# Shaping a Minibinder for a YqcC-like Protein

Our target is a YqcC-like domain-containing protein from Gammaproteobacteria: MTLHDSVRDRLRAIEALLRETEHWQETAPDSSAFASDKPFCLDTLEPLEWLQWVLIPRMHQLLESGQPLPQNFAVAPYYEMALDQAHPVRESMLAELLLLDALFAGEQA

We start from this 78-residue minibinder: GLERVYRIVREWREFLEVMLERAGGDVERFNRVLGFALDIFLELYSEDLSEEQYRELKRLFAELRREMRRRAEEMARQ

The two are predicted to dock like this:
Amino acid sequence: MTLHDSVRDRLRAIEALLRETEHWQETAPDSSAFASDKPFCLDTLEPLEWLQWVLIPRMHQLLESGQPLPQNFAVAPYYEMALDQAHPVRESMLAELLLLDALFAGEQA
Amino acid sequence: GLERVYRIVREWREFLEVMLERAGGDVERFNRVLGFALDIFLELYSEDLSEEQYRELKRLFAELRREMRRRAEEMARQ
């Protein structure tokens, strides 16, 4: 199984988790939400919205176009900070994001 | 104008300082966040910026990356 296949599998698992927990949105946020100057659009998008509408589509675009995947990739630390301890999907989502991050941990020279 | 570029860099610096504090001396974990965040977002910002703004943001992000790596290494030595 290639790295690209593994990344695709992790993205699909994350999408399934969003759907199963009723966090998958059918309608995109207003376009102004994506014009934020703040990291992760943290003032205009909920953390799971940024995941669904920015990260996941960007990663699929890279996979579909054959472009190189990022050499240094870790998103779990942002979600550890951004998802409240009481957030209902915190543990399951962090587990998936850590699996995604792990695919990039061995990409050294 | 470059005012938007300077605001973006300021916001990113503040965010990265929080991430550095939360890393608790784990330099490798911090560096992975640093690399991803700056590279991905630089590409995303390129869609909204003029050529002049993009060149300056890229330059300032490179400076920010070097500064934050130095600070993470210094923290790990304490």

Let's walk around the site. A target loop presents charged Asp37 and Lys38, followed by Pro39 and Phe40. The binder's first helix lies along that loop and reaches a target helix carrying Pro77, Tyr78, Glu80 and Met81. Its second helix meets target Phe40, Trp50, Arg58 and the stretch around Phe73.

Each variant makes one substitution in the best design so far and is compared with it. All the structures and interface rankings here are computed, not measured.

## The edge by target Glu80

We begin with p.Arg29Ile in the binder's second helix, which ranks about the same as the start. Arginine rests against target Pro77 and forms a salt bridge with Glu80, whereas isoleucine only grazes the proline. That charge pair apparently contributes little, and the starting design stays.

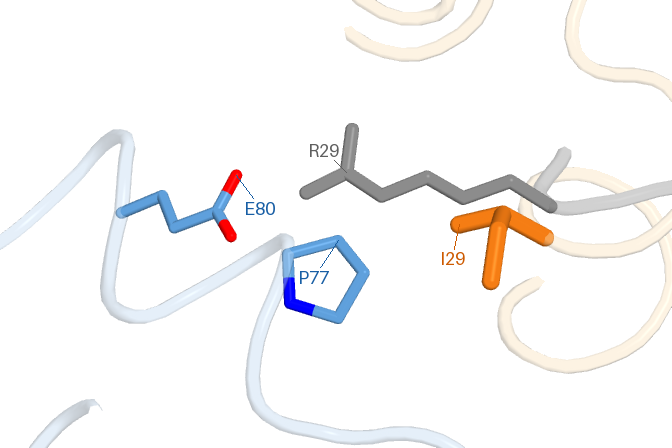
Here is p.Arg29Ile, with the old side chain in gray, the new one in orange, and target Pro77 and Glu80 in blue. Only one of the repeated predictions is pictured each time, with dashes for its possible hydrogen bonds; a bond that most other predictions lack is treated as absent in the text.

On the first helix, p.Arg22Asp comes out level in the prediction. Arginine lies against target Met81; aspartate gives that up and puts a negative charge near target Glu80. Elsewhere, binder Ile40 picks up target Pro70. These changes may offset one another or simply matter little. We keep Arg22.

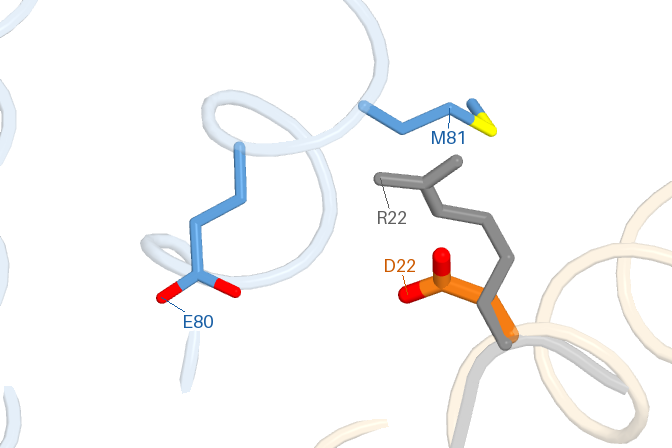
The substitution p.Arg22Asp is shown with target Glu80 and Met81.

## Around target Phe40 and Pro77

Now take p.Phe41His in the second helix, which ranks far better. Like phenylalanine, histidine sits against target Phe40 and Trp50, but it also makes a hydrogen bond to the backbone of target Phe40. New packing appears nearby, with binder Val33, Ala37 and Ile40 meeting target Ala74, Phe40 and Trp50, respectively. A flat ring with a polar nitrogen seems to seat this helix more snugly. We carry His41 forward.

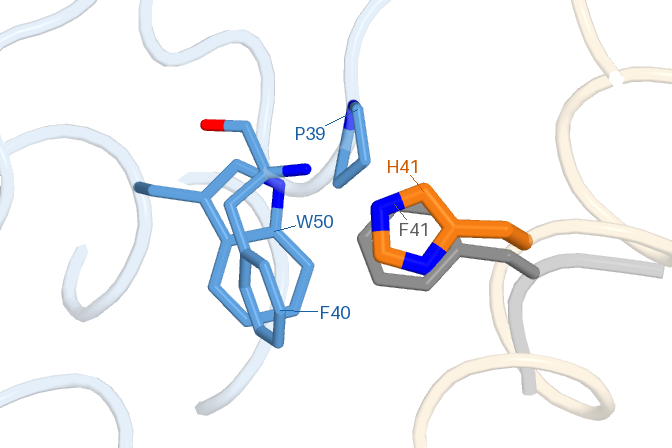
Target Pro39, Phe40 and Trp50 appear around p.Phe41His.

In the first helix, p.Met19Glu is expected to hurt. Methionine spreads across target Pro77, Tyr78 and Met81, while glutamate hardly reaches the proline. A carboxylate prefers water, so it is probably a poor partner for this largely nonpolar patch. Met19 stays.

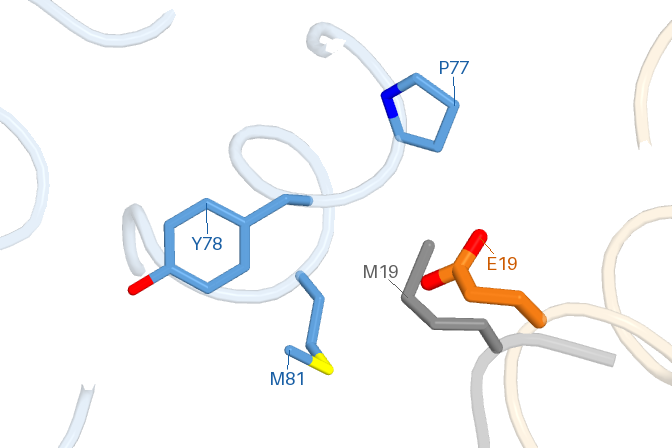
This view shows p.Met19Glu with target Pro77, Tyr78 and Met81.

## The acidic rim

Near the beginning of that helix, p.Arg7Tyr leaves the ranking essentially unchanged. The salt bridge to target Asp37 goes, but tyrosine leans on the same aspartate and hydrogen-bonds to target Lys38. It looks like an even trade, and we retain Arg7.

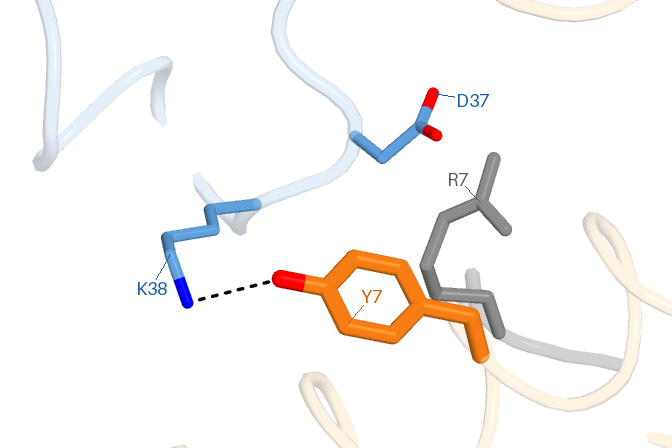
Here p.Arg7Tyr is drawn beside target Asp37 and Lys38.

Back at binder position 29, p.Arg29Ala is about equal by the score. Alanine has no lasting contact with the target, so both the Pro77 packing and the Glu80 salt bridge disappear. Together with the isoleucine result, this suggests that a salt bridge can look persuasive yet be dispensable. Arginine remains.

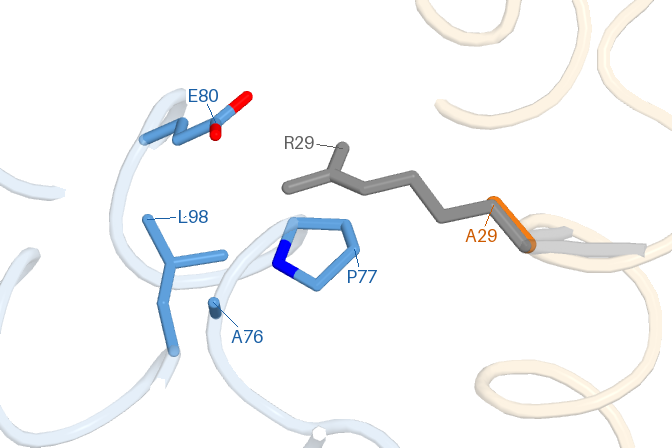
Target Ala76, Pro77, Glu80 and Leu98 accompany p.Arg29Ala.

## The surface from target Trp50 to Val75

The variant p.Ile40Phe, in the second helix, comes out ahead in the prediction. Isoleucine touches target Trp50 and Arg58; phenylalanine keeps both and adds Leu55. Binder Glu47 also gains a salt bridge to target Arg58, although binder Met19, Val33 and Phe36 lose touch with target Tyr78, Ala74 and Leu55, respectively. The broader ring plausibly covers this surface well enough to outweigh those losses. Binder Phe40, not to be confused with the target's own Phe40, joins His41 in the best design so far.

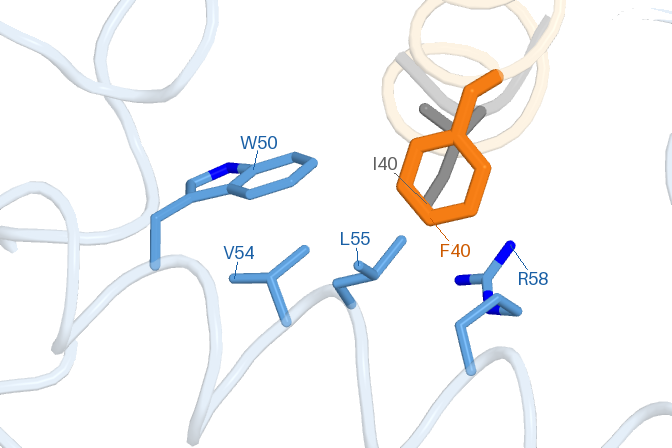
We see p.Ile40Phe with target Trp50, Val54, Leu55 and Arg58.

Next door, p.His41Asn is inferior by the score. Asparagine only brushes target Phe40 and Trp50 and lacks histidine's backbone hydrogen bond. Binder Arg4 gains a hydrogen bond to the backbone of target Ala35, and binder Phe36 meets target Phe40, but these do not compensate. Polarity alone seems insufficient here without the reach and shape of the ring. We keep His41.

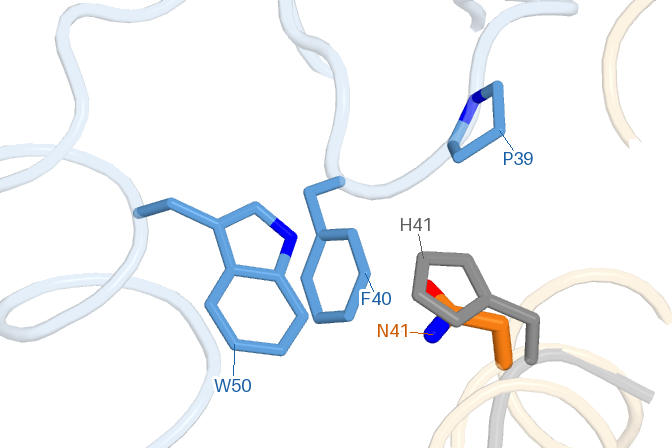
The close-up places p.His41Asn among target Pro39, Phe40 and Trp50.

With p.Phe36Tyr, on the same helix, the design ranks worse. Phenylalanine lies along target Pro70, Asn72, Phe73, Ala74 and Val75, while tyrosine retains only Asn72 and Phe73. The added hydroxyl needs room and a hydrogen-bonding partner, and it may push the ring out of place. Phe36 stays.

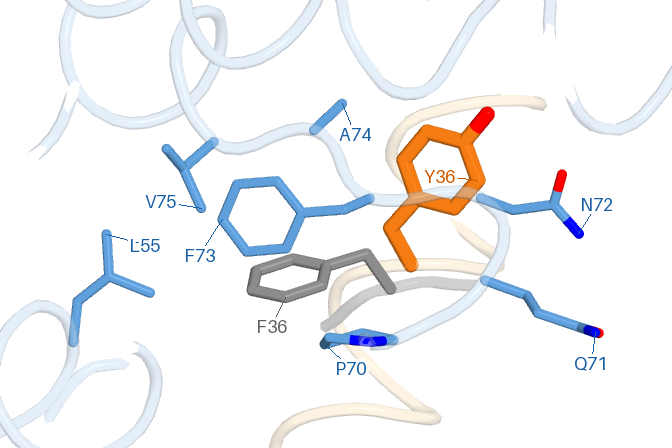
Here is p.Phe36Tyr with target Leu55 and the stretch from Pro70 to Val75.

## Beside target Glu80, Arg58 and Asp37

The substitution p.Arg29Lys makes no appreciable difference to the ranking. Lysine preserves arginine's positive charge, its contact with target Pro77 and its salt bridge to Glu80. That fits a position that also tolerates isoleucine and alanine, and we leave it as arginine.

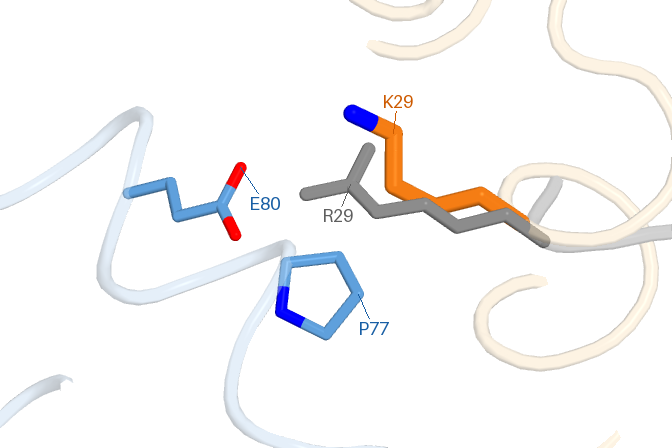
Target Pro77 and Glu80 are drawn next to p.Arg29Lys.

At binder position 40, p.Phe40Asn comes out far behind in the prediction. Asparagine hydrogen-bonds to target Arg58, but the ring's packing against Trp50, Leu55 and Arg58 is gone, as is the salt bridge from binder Glu47. The contacts lost when phenylalanine arrived return without rescuing the design. Phenylalanine over isoleucine over asparagine suggests that nonpolar coverage is what counts here, so the ring stays.

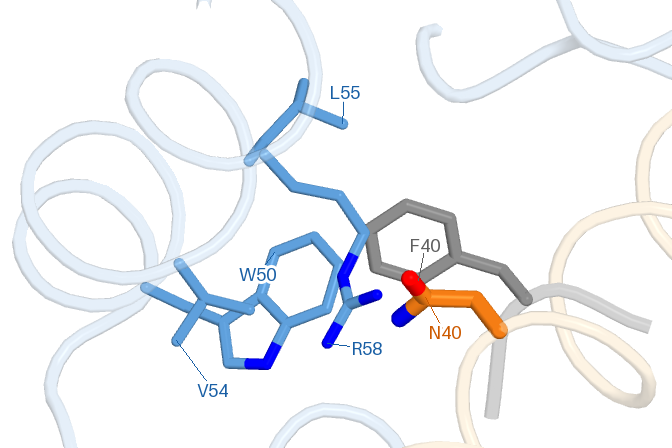
The binder's p.Phe40Asn appears with target Trp50, Val54, Leu55 and Arg58.

On the first helix, p.Arg7Lys is roughly tied with the best design so far. Either side chain forms a salt bridge with target Asp37. Since tyrosine does about as well, this position seems undemanding, and Arg7 is retained.

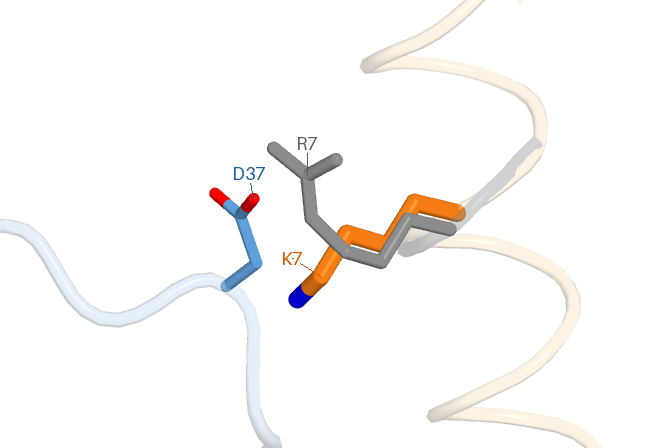
This is p.Arg7Lys beside target Asp37.

## From target Asn72 to Tyr78

Moving to the third helix, we find that p.Arg65Phe ranks worse. Arginine only skims target Asn72, and phenylalanine makes no consistent contact with the target. The contacts don't explain this result. We keep Arg65.

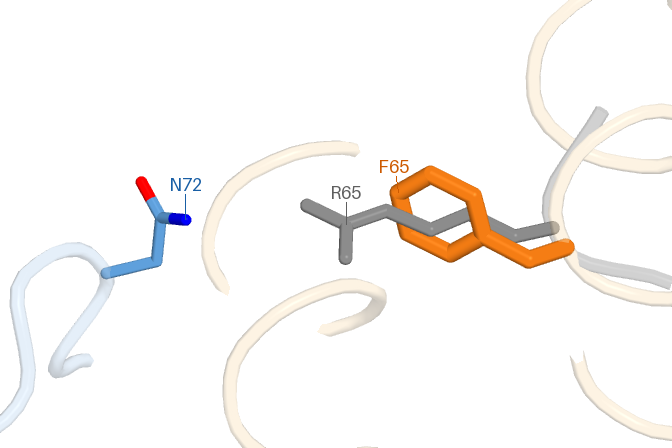
Target Asn72 is shown with p.Arg65Phe.

In the second helix, p.Val33Phe is superior by the score. Valine reaches only target Pro77, while phenylalanine also engages target Phe40 and Tyr78. The larger ring probably fills space among these cyclic side chains. The gain comes even though binder Arg29 slips off target Pro77 and binder Arg22 now sits near the like charge of target Arg90. Phe33 goes forward with Phe40 and His41.

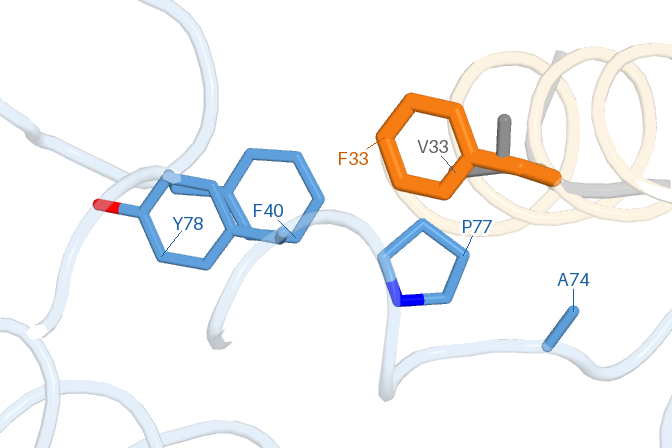
We see p.Val33Phe among target Phe40, Ala74, Pro77 and Tyr78.

## The flanks at target Lys38 and Asp101

The first-helix substitution p.Glu11Phe is expected neither to help nor to hurt. Glutamate rests on target Lys38 and pairs with its charge; phenylalanine instead lies against Asp37 and Lys38. Added packing may make up for the missing salt bridge. Glu11 stays.

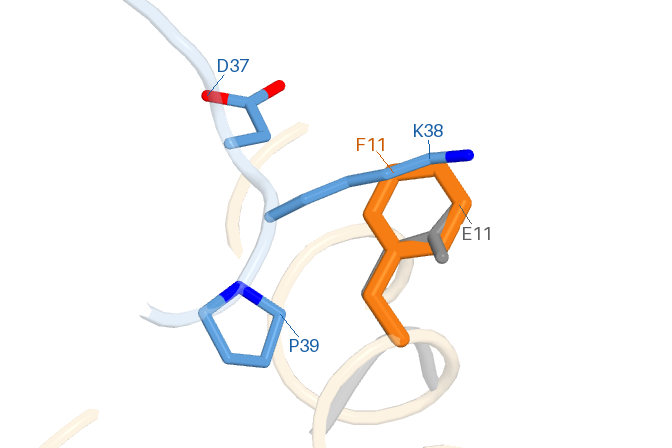
Here p.Glu11Phe appears alongside target Asp37, Lys38 and Pro39.

For p.Arg32Asn in the second helix, the ranking hardly moves. Arginine hydrogen-bonds to the backbone of target Phe73 and Asp101 and lies against Ala74 and Ala105. Asparagine makes only glancing contact with target Asn72 and Ala74. The contacts leave it unclear why losing so much costs so little. We retain Arg32.

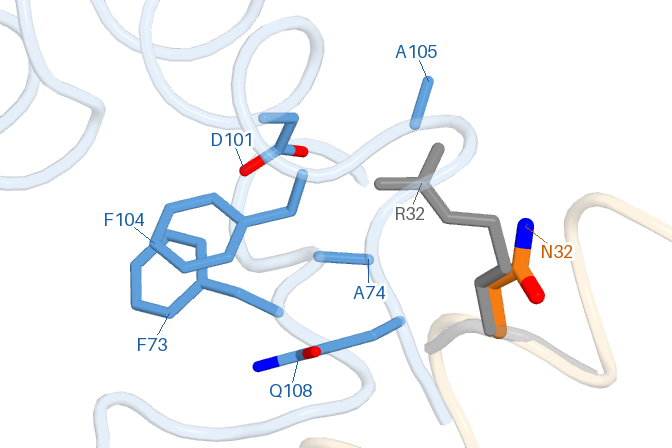
The view of p.Arg32Asn includes target Phe73, Ala74, Asp101 and Ala105.

## The center of the interface and its surroundings

On the same helix, p.Ala37Arg ranks far worse. Alanine tucks against target Phe40, and arginine extends to Trp50 and Val75 as well. Binder Arg29, Arg32 and Phe36 gain packing, and binder Arg22 is no longer near target Arg90. However, binder Arg22 and Arg32 lose their hydrogen bonds to the backbone of target Glu80 and Phe73, respectively. Crowding a long, charged side chain into nonpolar surroundings likely costs more than the extra contacts return. Ala37 stays.

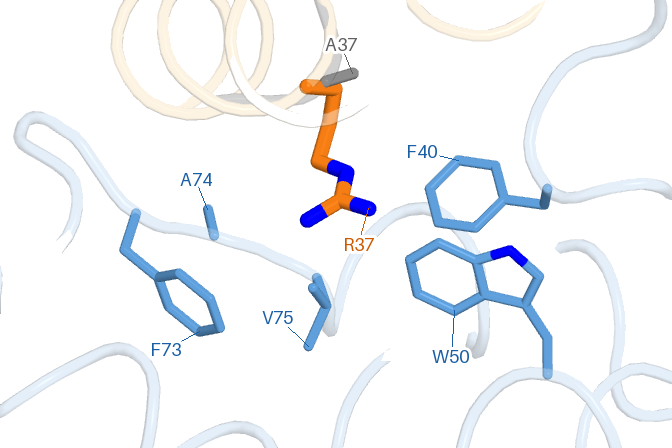
Target Phe40, Trp50 and Phe73 through Val75 are drawn around p.Ala37Arg.

In the first helix, p.Glu17Ala comes out even in the prediction. Neither residue keeps up any contact with the target, which presumably explains the indifference. We keep Glu17.

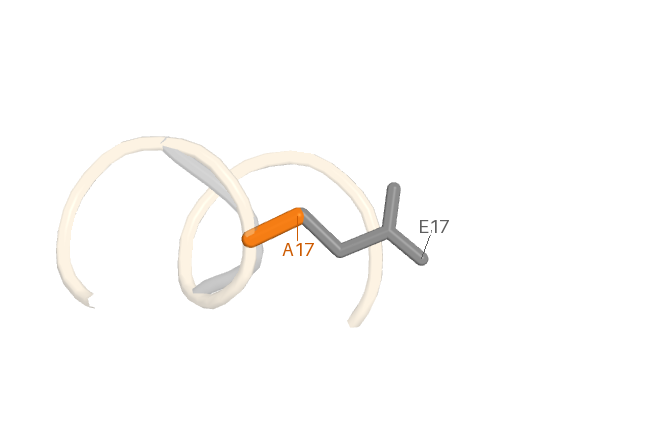
The substitution p.Glu17Ala is shown with no target residue close enough to draw.

## The interface as a whole

The best design overall combines p.Val33Phe, p.Ile40Phe and p.Phe41His. It ranks far better than the start, and its interface is predicted with confidence.

Here is its sequence: GLERVYRIVREWREFLEVMLERAGGDVERFNRFLGFALDFHLELYSEDLSEEQYRELKRLFAELRREMRRRAEEMARQ

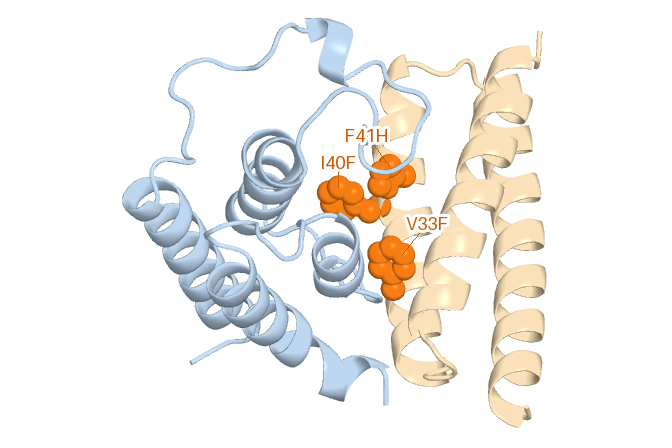
The whole complex shows the target in pale blue and the binder in pale orange, with side chains that differ from the start as orange spheres.

So what does this target want from a binder? The predictions favor a row of rings along the second helix. At binder position 41, they prefer histidine, which combines packing on target Phe40 and Trp50 with a hydrogen bond to the target backbone. They favor phenylalanine at position 40, against target Trp50, Leu55 and Arg58; at 33, against target Phe40, Pro77 and Tyr78; and at 36, along target Asn72 to Val75. Among those rings, small Ala37 fits well, while on the first helix nonpolar Met19 covers target Pro77 and Met81. Binder Trp12 and Phe15 also sit against the target loop, though no variant tests them.

The predictions are tolerant of the individual substitutions tried at binder positions 7, 11, 17, 22, 29 and 32, even where a salt bridge is lost. What they disfavor is asparagine in place of the rings at 40 or 41, an added hydroxyl at 36, a negative charge at 19, a bulky positive charge at 37 and, for unclear reasons, phenylalanine at 65. Above all, they favor close, largely nonpolar packing at the center, with a polar ring placed where it can reach the target's backbone.